How do you get a grip on a surface where histidines, charges and greasy side chains sit side by side? That was the problem posed by a PEP-CTERM/exosortase system-associated acyltransferase from Rheinheimera. The site was mostly helical, and the binder was a nanobody.

The target sequence was: MSLGFAANNAAVLTEQEQAVDVNKPWHHFLHYFQATQANSAQQKKRVYRLRHKVYCEELQFEPTRVGRLEQDNFDQRSVHIAVNHLASNTIAGTVRIVTSSDNHELLPIEQHFDNEWIDTSFAPQNFDRQHICEISRLAVPAEIRCATSLTPNALSAERSCSKLVAISLYLIAQITCLRAGRVHAYVMIEPALARALRRVGIHFIQIGKPIAFNGIRAPYYLDARTISSTLNADYLQLHTMLEAQLSDTLSNARPQLALCYSASQV

The starting nanobody was: QVQLQESGGGLVQPGGSLRLSCAASGTSSRLNFMGWYRQAPGKERELVASILRGNDIFYAESVEGRFTISRDNVKNTLYLQMNSLKPEDTAMYYCRDLLRNSWGQGTQVTVSS

Predicted structure:
Amino acid sequence: MSLGFAANNAAVLTEQEQAVDVNKPWHHFLHYFQATQANSAQQKKRVYRLRHKVYCEELQFEPTRVGRLEQDNFDQRSVHIAVNHLASNTIAGTVRIVTSSDNHELLPIEQHFDNEWIDTSFAPQNFDRQHICEISRLAVPAEIRCATSLTPNALSAERSCSKLVAISLYLIAQITCLRAGRVHAYVMIEPALARALRRVGIHFIQIGKPIAFNGIRAPYYLDARTISSTLNADYLQLHTMLEAQLSDTLSNARPQLALCYSASQV
Amino acid sequence: QVQLQESGGGLVQPGGSLRLSCAASGTSSRLNFMGWYRQAPGKERELVASILRGNDIFYAESVEGRFTISRDNVKNTLYLQMNSLKPEDTAMYYCRDLLRNSWGQGTQVTVSS
Repeated sequence: MSLGFAANNAAVLTEQEQAVDVNKPWHHFLHYFQATQANSAQQKKRVYRLRHKVYCEELQFEPTRVGRLEQDNFDQRSVHIAVNHLASNTIAGTVRIVTSSDNHELLPIEQHFDNEWIDTSFAPQNFDRQHICEISRLAVPAEIRCATSLTPNALSAERSCSKLVAISLYLIAQITCLRAGRVHAYVMIEPALARALRRVGIHFIQIGKPIAFNGIRAPYYLDARTISSTLNADYLQLHTMLEAQLSDTLSNARPQLALCYSASQV
Repeated sequence: QVQLQESGGGLVQPGGSLRLSCAASGTSSRLNFMGWYRQAPGKERELVASILRGNDIFYAESVEGRFTISRDNVKNTLYLQMNSLKPEDTAMYYCRDLLRNSWGQGTQVTVSS
């Protein structure tokens, strides 16, 4: 059962919320990290390798695979996001956005909750399939989650930015969902993580009962259109910066949509 | 597609001042997320000052109070006013567009008696 569990990311978010090592770490973020879509087969392979490291090796939510690539059947209809660490040319974090185009393409959350919603107002069945999505498979490796550097002499600014990676992945996912017209976003997360995200201004609405699966997880809903009005000021600046970066990337890549893969690599 | 060209570096005595300029050309993008970096010999490149949308400005501790970043979006030019210069400020200074990860060629600043 692979529902995009982010338990260790809650610990990273809690640590970031309690302390910031340097003033205004969002000024440093784009020096150390860059968001991209993983469109090519090779880019996706790097994403699946990181998912294996996190979900199979670190968290043990999924069985170890011989090829050390963690994938499932939802990946074929997902947008894959990577946050790259520029100095090492490695992936510091990833998240996927699962889409639906018709009633036969269920979101992972719909397969798990067969009409057992607490709040039917936000159930996926209430919305057009083209307007829903699920954010899952958020993966940040332990060296980023624990603010340990990939280099021995990392600056305090880099350590502060490493603590922003998980939050940035949620923000990038929200921006991506909104631009795709998929304004109704779902997650399956621990209630503790939902509370931590609420404190930074990301307001998930619980829509189903918690279930026991590698801890306790519950289904949540987010109207992607609301995030800029609820984010704390510091995270709003990070969101604005990430949104501008993604707008610039899409503008440069758009002339041949069937070739978005090639434009993404340049 | 933005192209960045720095100018205004040179040799100056300790305590002196210089004003660096970075002309942006290419696309019609605004200078909303820009920074100045420096690299001394044998050291890694470091952020000196940056200016984001809404005039959100950051200064490295080593330059705060002495350096001032500003921009002119009509001229598409980023500035760094450097006052009370010290020998430790000797470095190659680079302008950067943070969104496009674009760098200028650099301009040398040398502070020596």

Residues were numbered sequentially along each chain, without an antibody scheme. Nothing here was measured: the structures were predicted, and every effect on binding was a computed judgment of those interfaces. Each mutant was compared with the reference, the best design up to that point, beginning with the starting nanobody.

Let's begin in CDR2 with Leu52Ile. The leucine lay against the target's His27 and Gln237. Predicted affinity decreased sharply, and the mutant could not be placed with confidence. Isoleucine is just as large and greasy, so the trouble was probably shape, since it branches closer to the backbone.

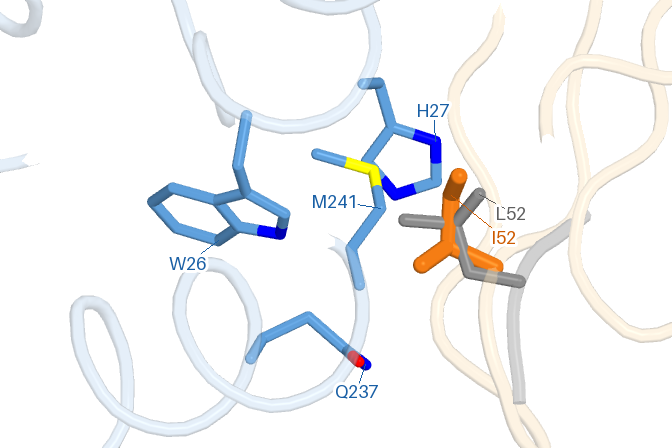
Leu52Ile is overlaid on the reference pose, with the old side chain gray, the new one orange, and target Trp26, His27, Gln237 and Met241 blue. Only one of the repeated predictions is pictured each time, with dashes for its possible hydrogen bonds; a bond that most other predictions lack is treated as absent in the text.

Phe58His changed a CDR2 ring that rested on target His27 and His28. The calculation disfavored it and gave no reliable binding mode. A smaller, more polar ring may have covered those histidines less well.

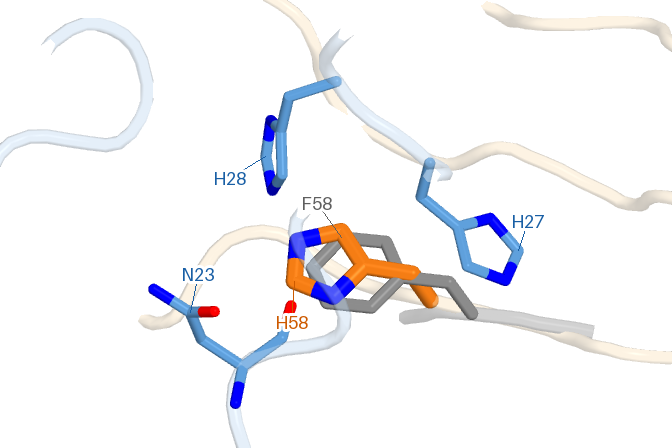
Phe58His is shown with target Asn23, His27 and His28.

Over in CDR3, Asn101Ala removed an amide that only grazed target Leu86. This was predicted to destabilize the complex greatly, and the pose became uncertain. So faint a contact did not explain so large an effect.

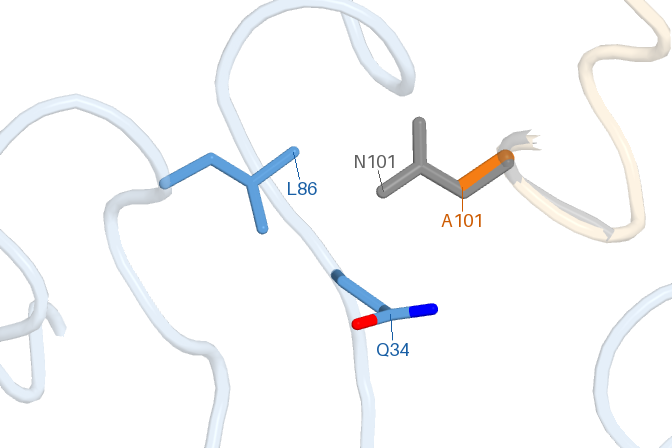
Asn101Ala is overlaid on the reference pose near target Gln34 and Leu86.

In the same loop, Leu98Met replaced a side chain packed against target Leu30. The modelled interface deteriorated badly, leaving no trustworthy contacts to inspect. Perhaps flexible methionine filled the space less snugly than branched leucine.

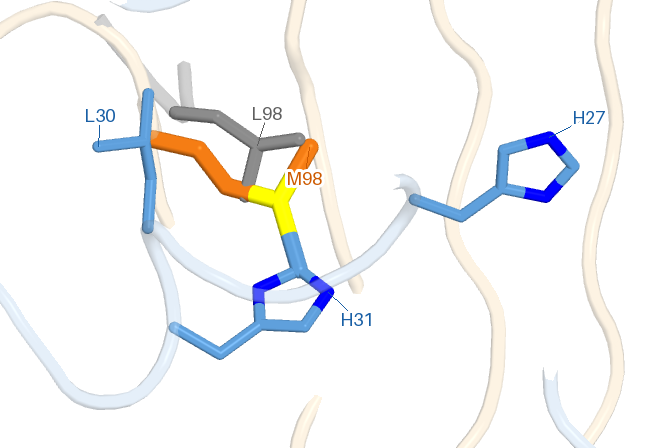
Leu98Met appears beside target His27, Leu30 and His31.

Ser50Glu put a charge where a CDR2 hydroxyl had hydrogen-bonded to target His27. It was strongly disfavored by the calculation, and no clear pose emerged. Glutamate can bond to histidine too, but it was probably too long for this spot.

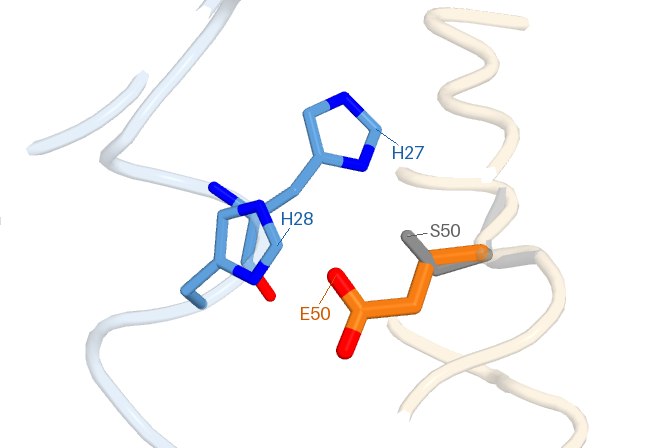
Ser50Glu is laid onto the reference pose beside target His27 and His28.

Now consider Asp56Gln. This CDR2 aspartate formed a salt bridge with target Lys24, hydrogen-bonded to Trp26, His27 and Gln237, and leaned on His27. Predicted affinity fell steeply, and the nanobody's placement became doubtful. A longer, neutral amide would lose the salt bridge and presumably misalign the hydrogen bonds.

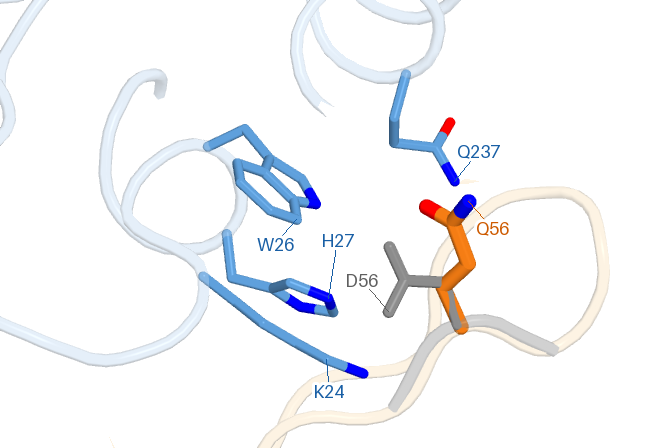
Asp56Gln is overlaid on the reference pose among target Lys24, Trp26, His27 and Gln237.

Asn101Thr offered a branched, polar replacement for the asparagine that brushed target Leu86. The modelled interface became far worse, with no dependable pose. As with alanine, the contacts offered no clear reason, though polarity alone was evidently not enough.

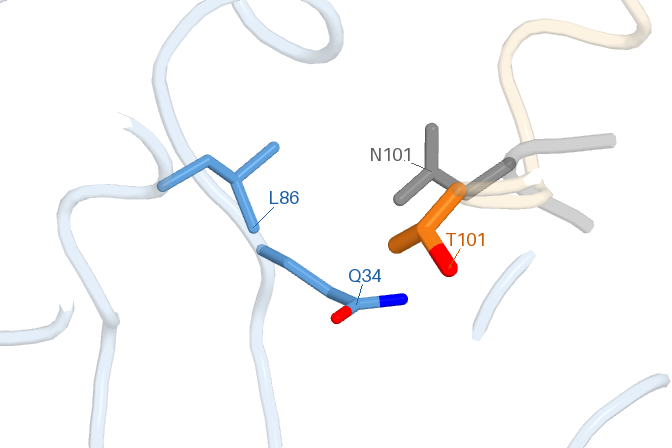
Asn101Thr is laid onto the reference pose by target Gln34 and Leu86.

Leu99Ile moved the branch point of a CDR3 side chain that touched target Ala244 and Gln245. Predicted affinity increased. The isoleucine packed against target Met241 and Ala244, and trading a polar neighbour for a greasy one plausibly suited it. This mutant became the reference.

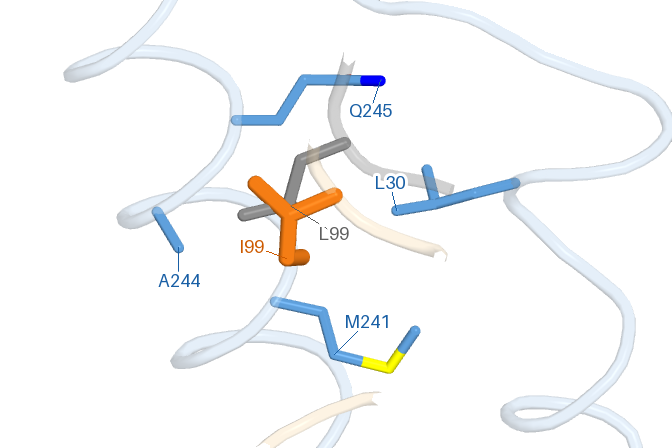
Leu99Ile is shown with target Leu30, Met241, Ala244 and Gln245.

On that background, Phe58Asn removed the ring that now covered target Asn23, His27 and His28. The complex was predicted to be much less stable, and its geometry was unresolved. Together with the histidine mutant, this suggested a need for a broad, nonpolar face here.

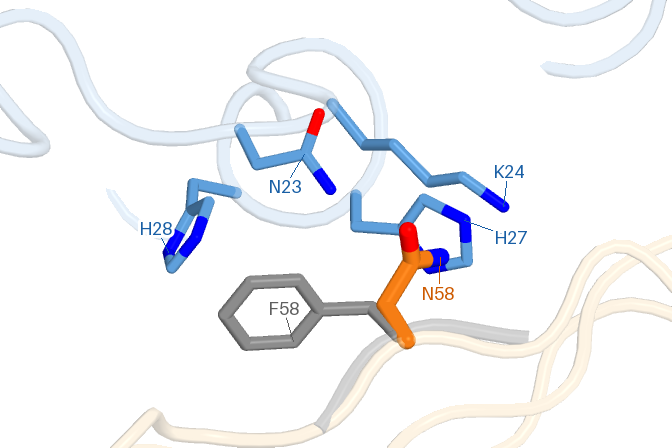
Phe58Asn is overlaid on the reference pose near target Asn23, Lys24, His27 and His28.

Asp56Ala trimmed away the carboxylate that, in this reference, paired with target Lys24 and hydrogen-bonded to Trp26 and His27. The calculation heavily disfavored it and found no convincing arrangement. A methyl group can make none of those polar interactions, which likely accounted for the loss.

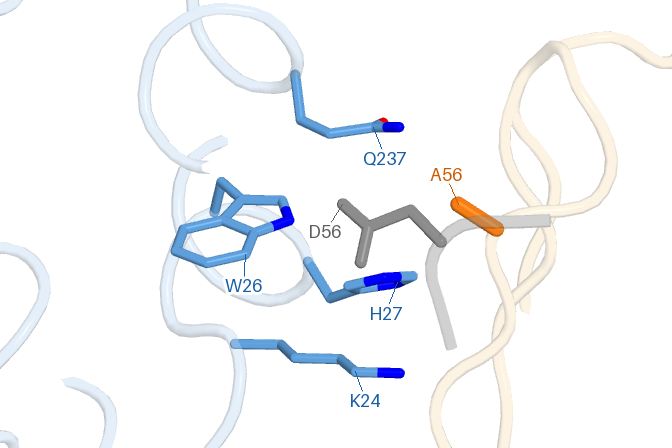
Asp56Ala appears among target Lys24, Trp26, His27 and Gln237.

With Asn101His, a ring replaced an asparagine that by now had no consistent contact with the target. The modelled interface improved greatly. The histidine hydrogen-bonded to target Gln34 and packed against both Gln34 and Leu86, perhaps because it had a reach and a flat face that alanine and threonine lacked. Other binder residues adjusted too. Arg96 exchanged a hydrogen bond to the target's Leu30 backbone for one to His31, Ile99 shifted from target Met241 to Leu30, and framework Trp103 met target His31. The new reference carried both Leu99Ile and Asn101His.

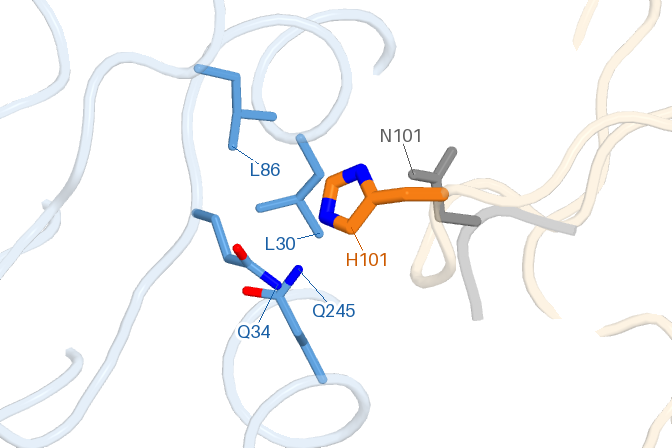
Asn101His is shown with target Leu30, Gln34, Leu86 and Gln245.

Asp56Ser substituted a hydroxyl for the carboxylate then holding target Lys24, Trp26, His27 and Gln237. There was a large decrease in predicted affinity. The nanobody adopted a different pose, with the serine hydrogen-bonded to target His31 and the backbone of His27. Like glutamine and alanine, serine lacked the charge that seemed to anchor this loop.

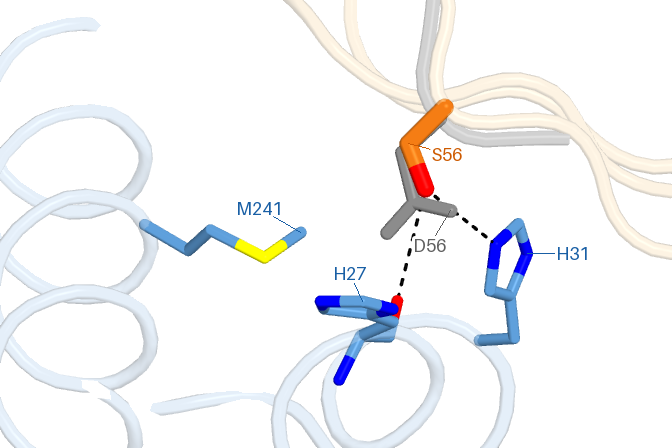
Asp56Ser is shown near target His27, His31 and Met241, with the reference binder laid onto the new pose.

Next door, Ile57Asn altered a residue that hydrogen-bonded to target Lys24 through its own backbone. The mutation was predicted to destabilize the complex. That bond survived, so the contacts did not explain the result; isoleucine may have helped hold the local backbone in shape.

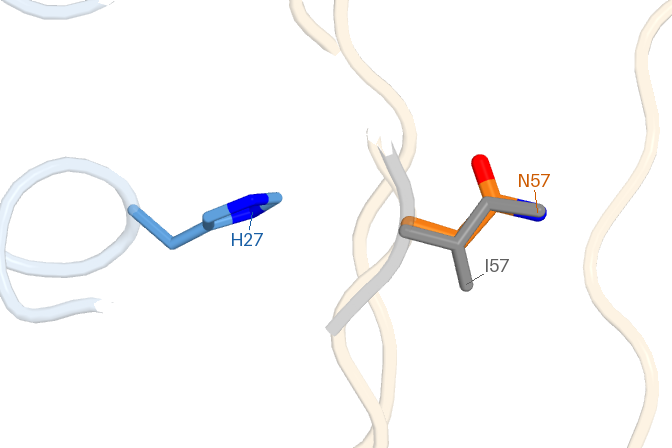
Ile57Asn appears with target His27.

Gly54Ser added a side chain at a CDR2 position with no persistent target partner. The calculation favored it. The serine hydrogen-bonded to target Gln237, while the binder's Asp56 and the backbone of Arg53 gave up their bonds to that glutamine. Possibly serine was the better placed partner. The mutation joined the other two in the reference.

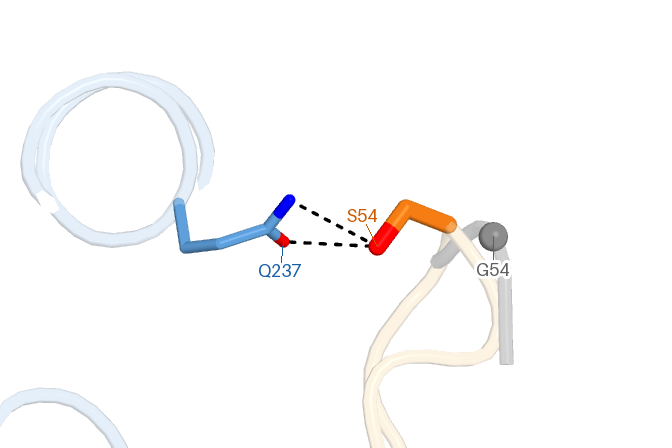
Gly54Ser is shown beside target Gln237.

Ser50Gly deleted the hydroxyl that bonded to target His27. The modelled interface deteriorated severely, and no pose could be trusted. Since glutamate had also fared badly, the position seemed to need a short hydrogen-bonding side chain, although glycine may also have loosened the backbone.

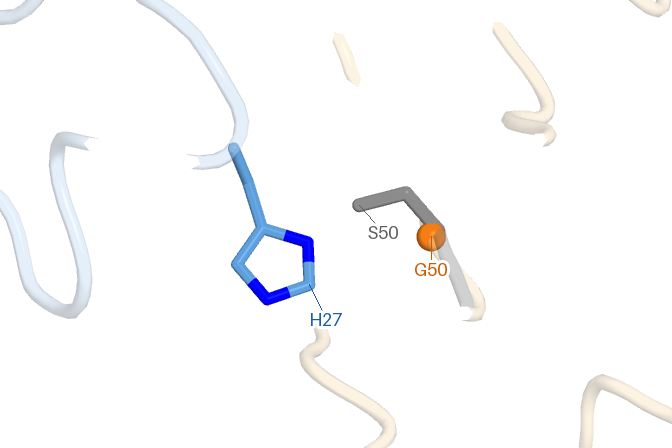
Ser50Gly is overlaid on the reference pose next to target His27.

So the best design carried Gly54Ser, Leu99Ile and Asn101His. Its interface was modelled with confidence, and the calculation favored it far above the start.

Its sequence was: QVQLQESGGGLVQPGGSLRLSCAASGTSSRLNFMGWYRQAPGKERELVASILRSNDIFYAESVEGRFTISRDNVKNTLYLQMNSLKPEDTAMYYCRDLIRHSWGQGTQVTVSS

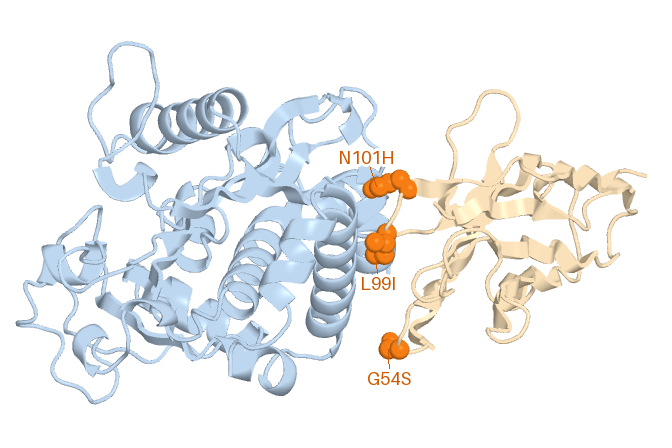
The whole final complex shows the target in pale blue and the binder in pale orange, with side chains that differ from the start as orange spheres.

What, then, did this target want? Around its Lys24, Trp26, His27 and His28, the predictions favored a closely fitted CDR2: a carboxylate at binder position 56, a small hydroxyl at 50, leucine at 52, isoleucine at 57 and a nonpolar aromatic ring at 58. They also favored serine at 54, facing target Gln237.

In CDR3 they preferred leucine at 98 and isoleucine at 99, both of which ended up against target Met241. Histidine at 101 brought the largest predicted gain, although its contacts with target Gln34 and Leu86 did not persist in the final model, so its role remained uncertain. Binder Phe33 covered target Thr240, Met241 and Ala244; binder Tyr37, Arg96 and Trp103 gathered around target His31; and binder Arg100 paired with target Asp248. Those supporting positions were never varied.

The predictions argued against neutralizing Asp56, shrinking Phe58 to something polar, or lengthening or removing the side chain of Ser50. They also gave no reason to assume a conservative swap was safe: the same leucine-to-isoleucine mutation raised predicted affinity at position 99 and sharply lowered it at 52.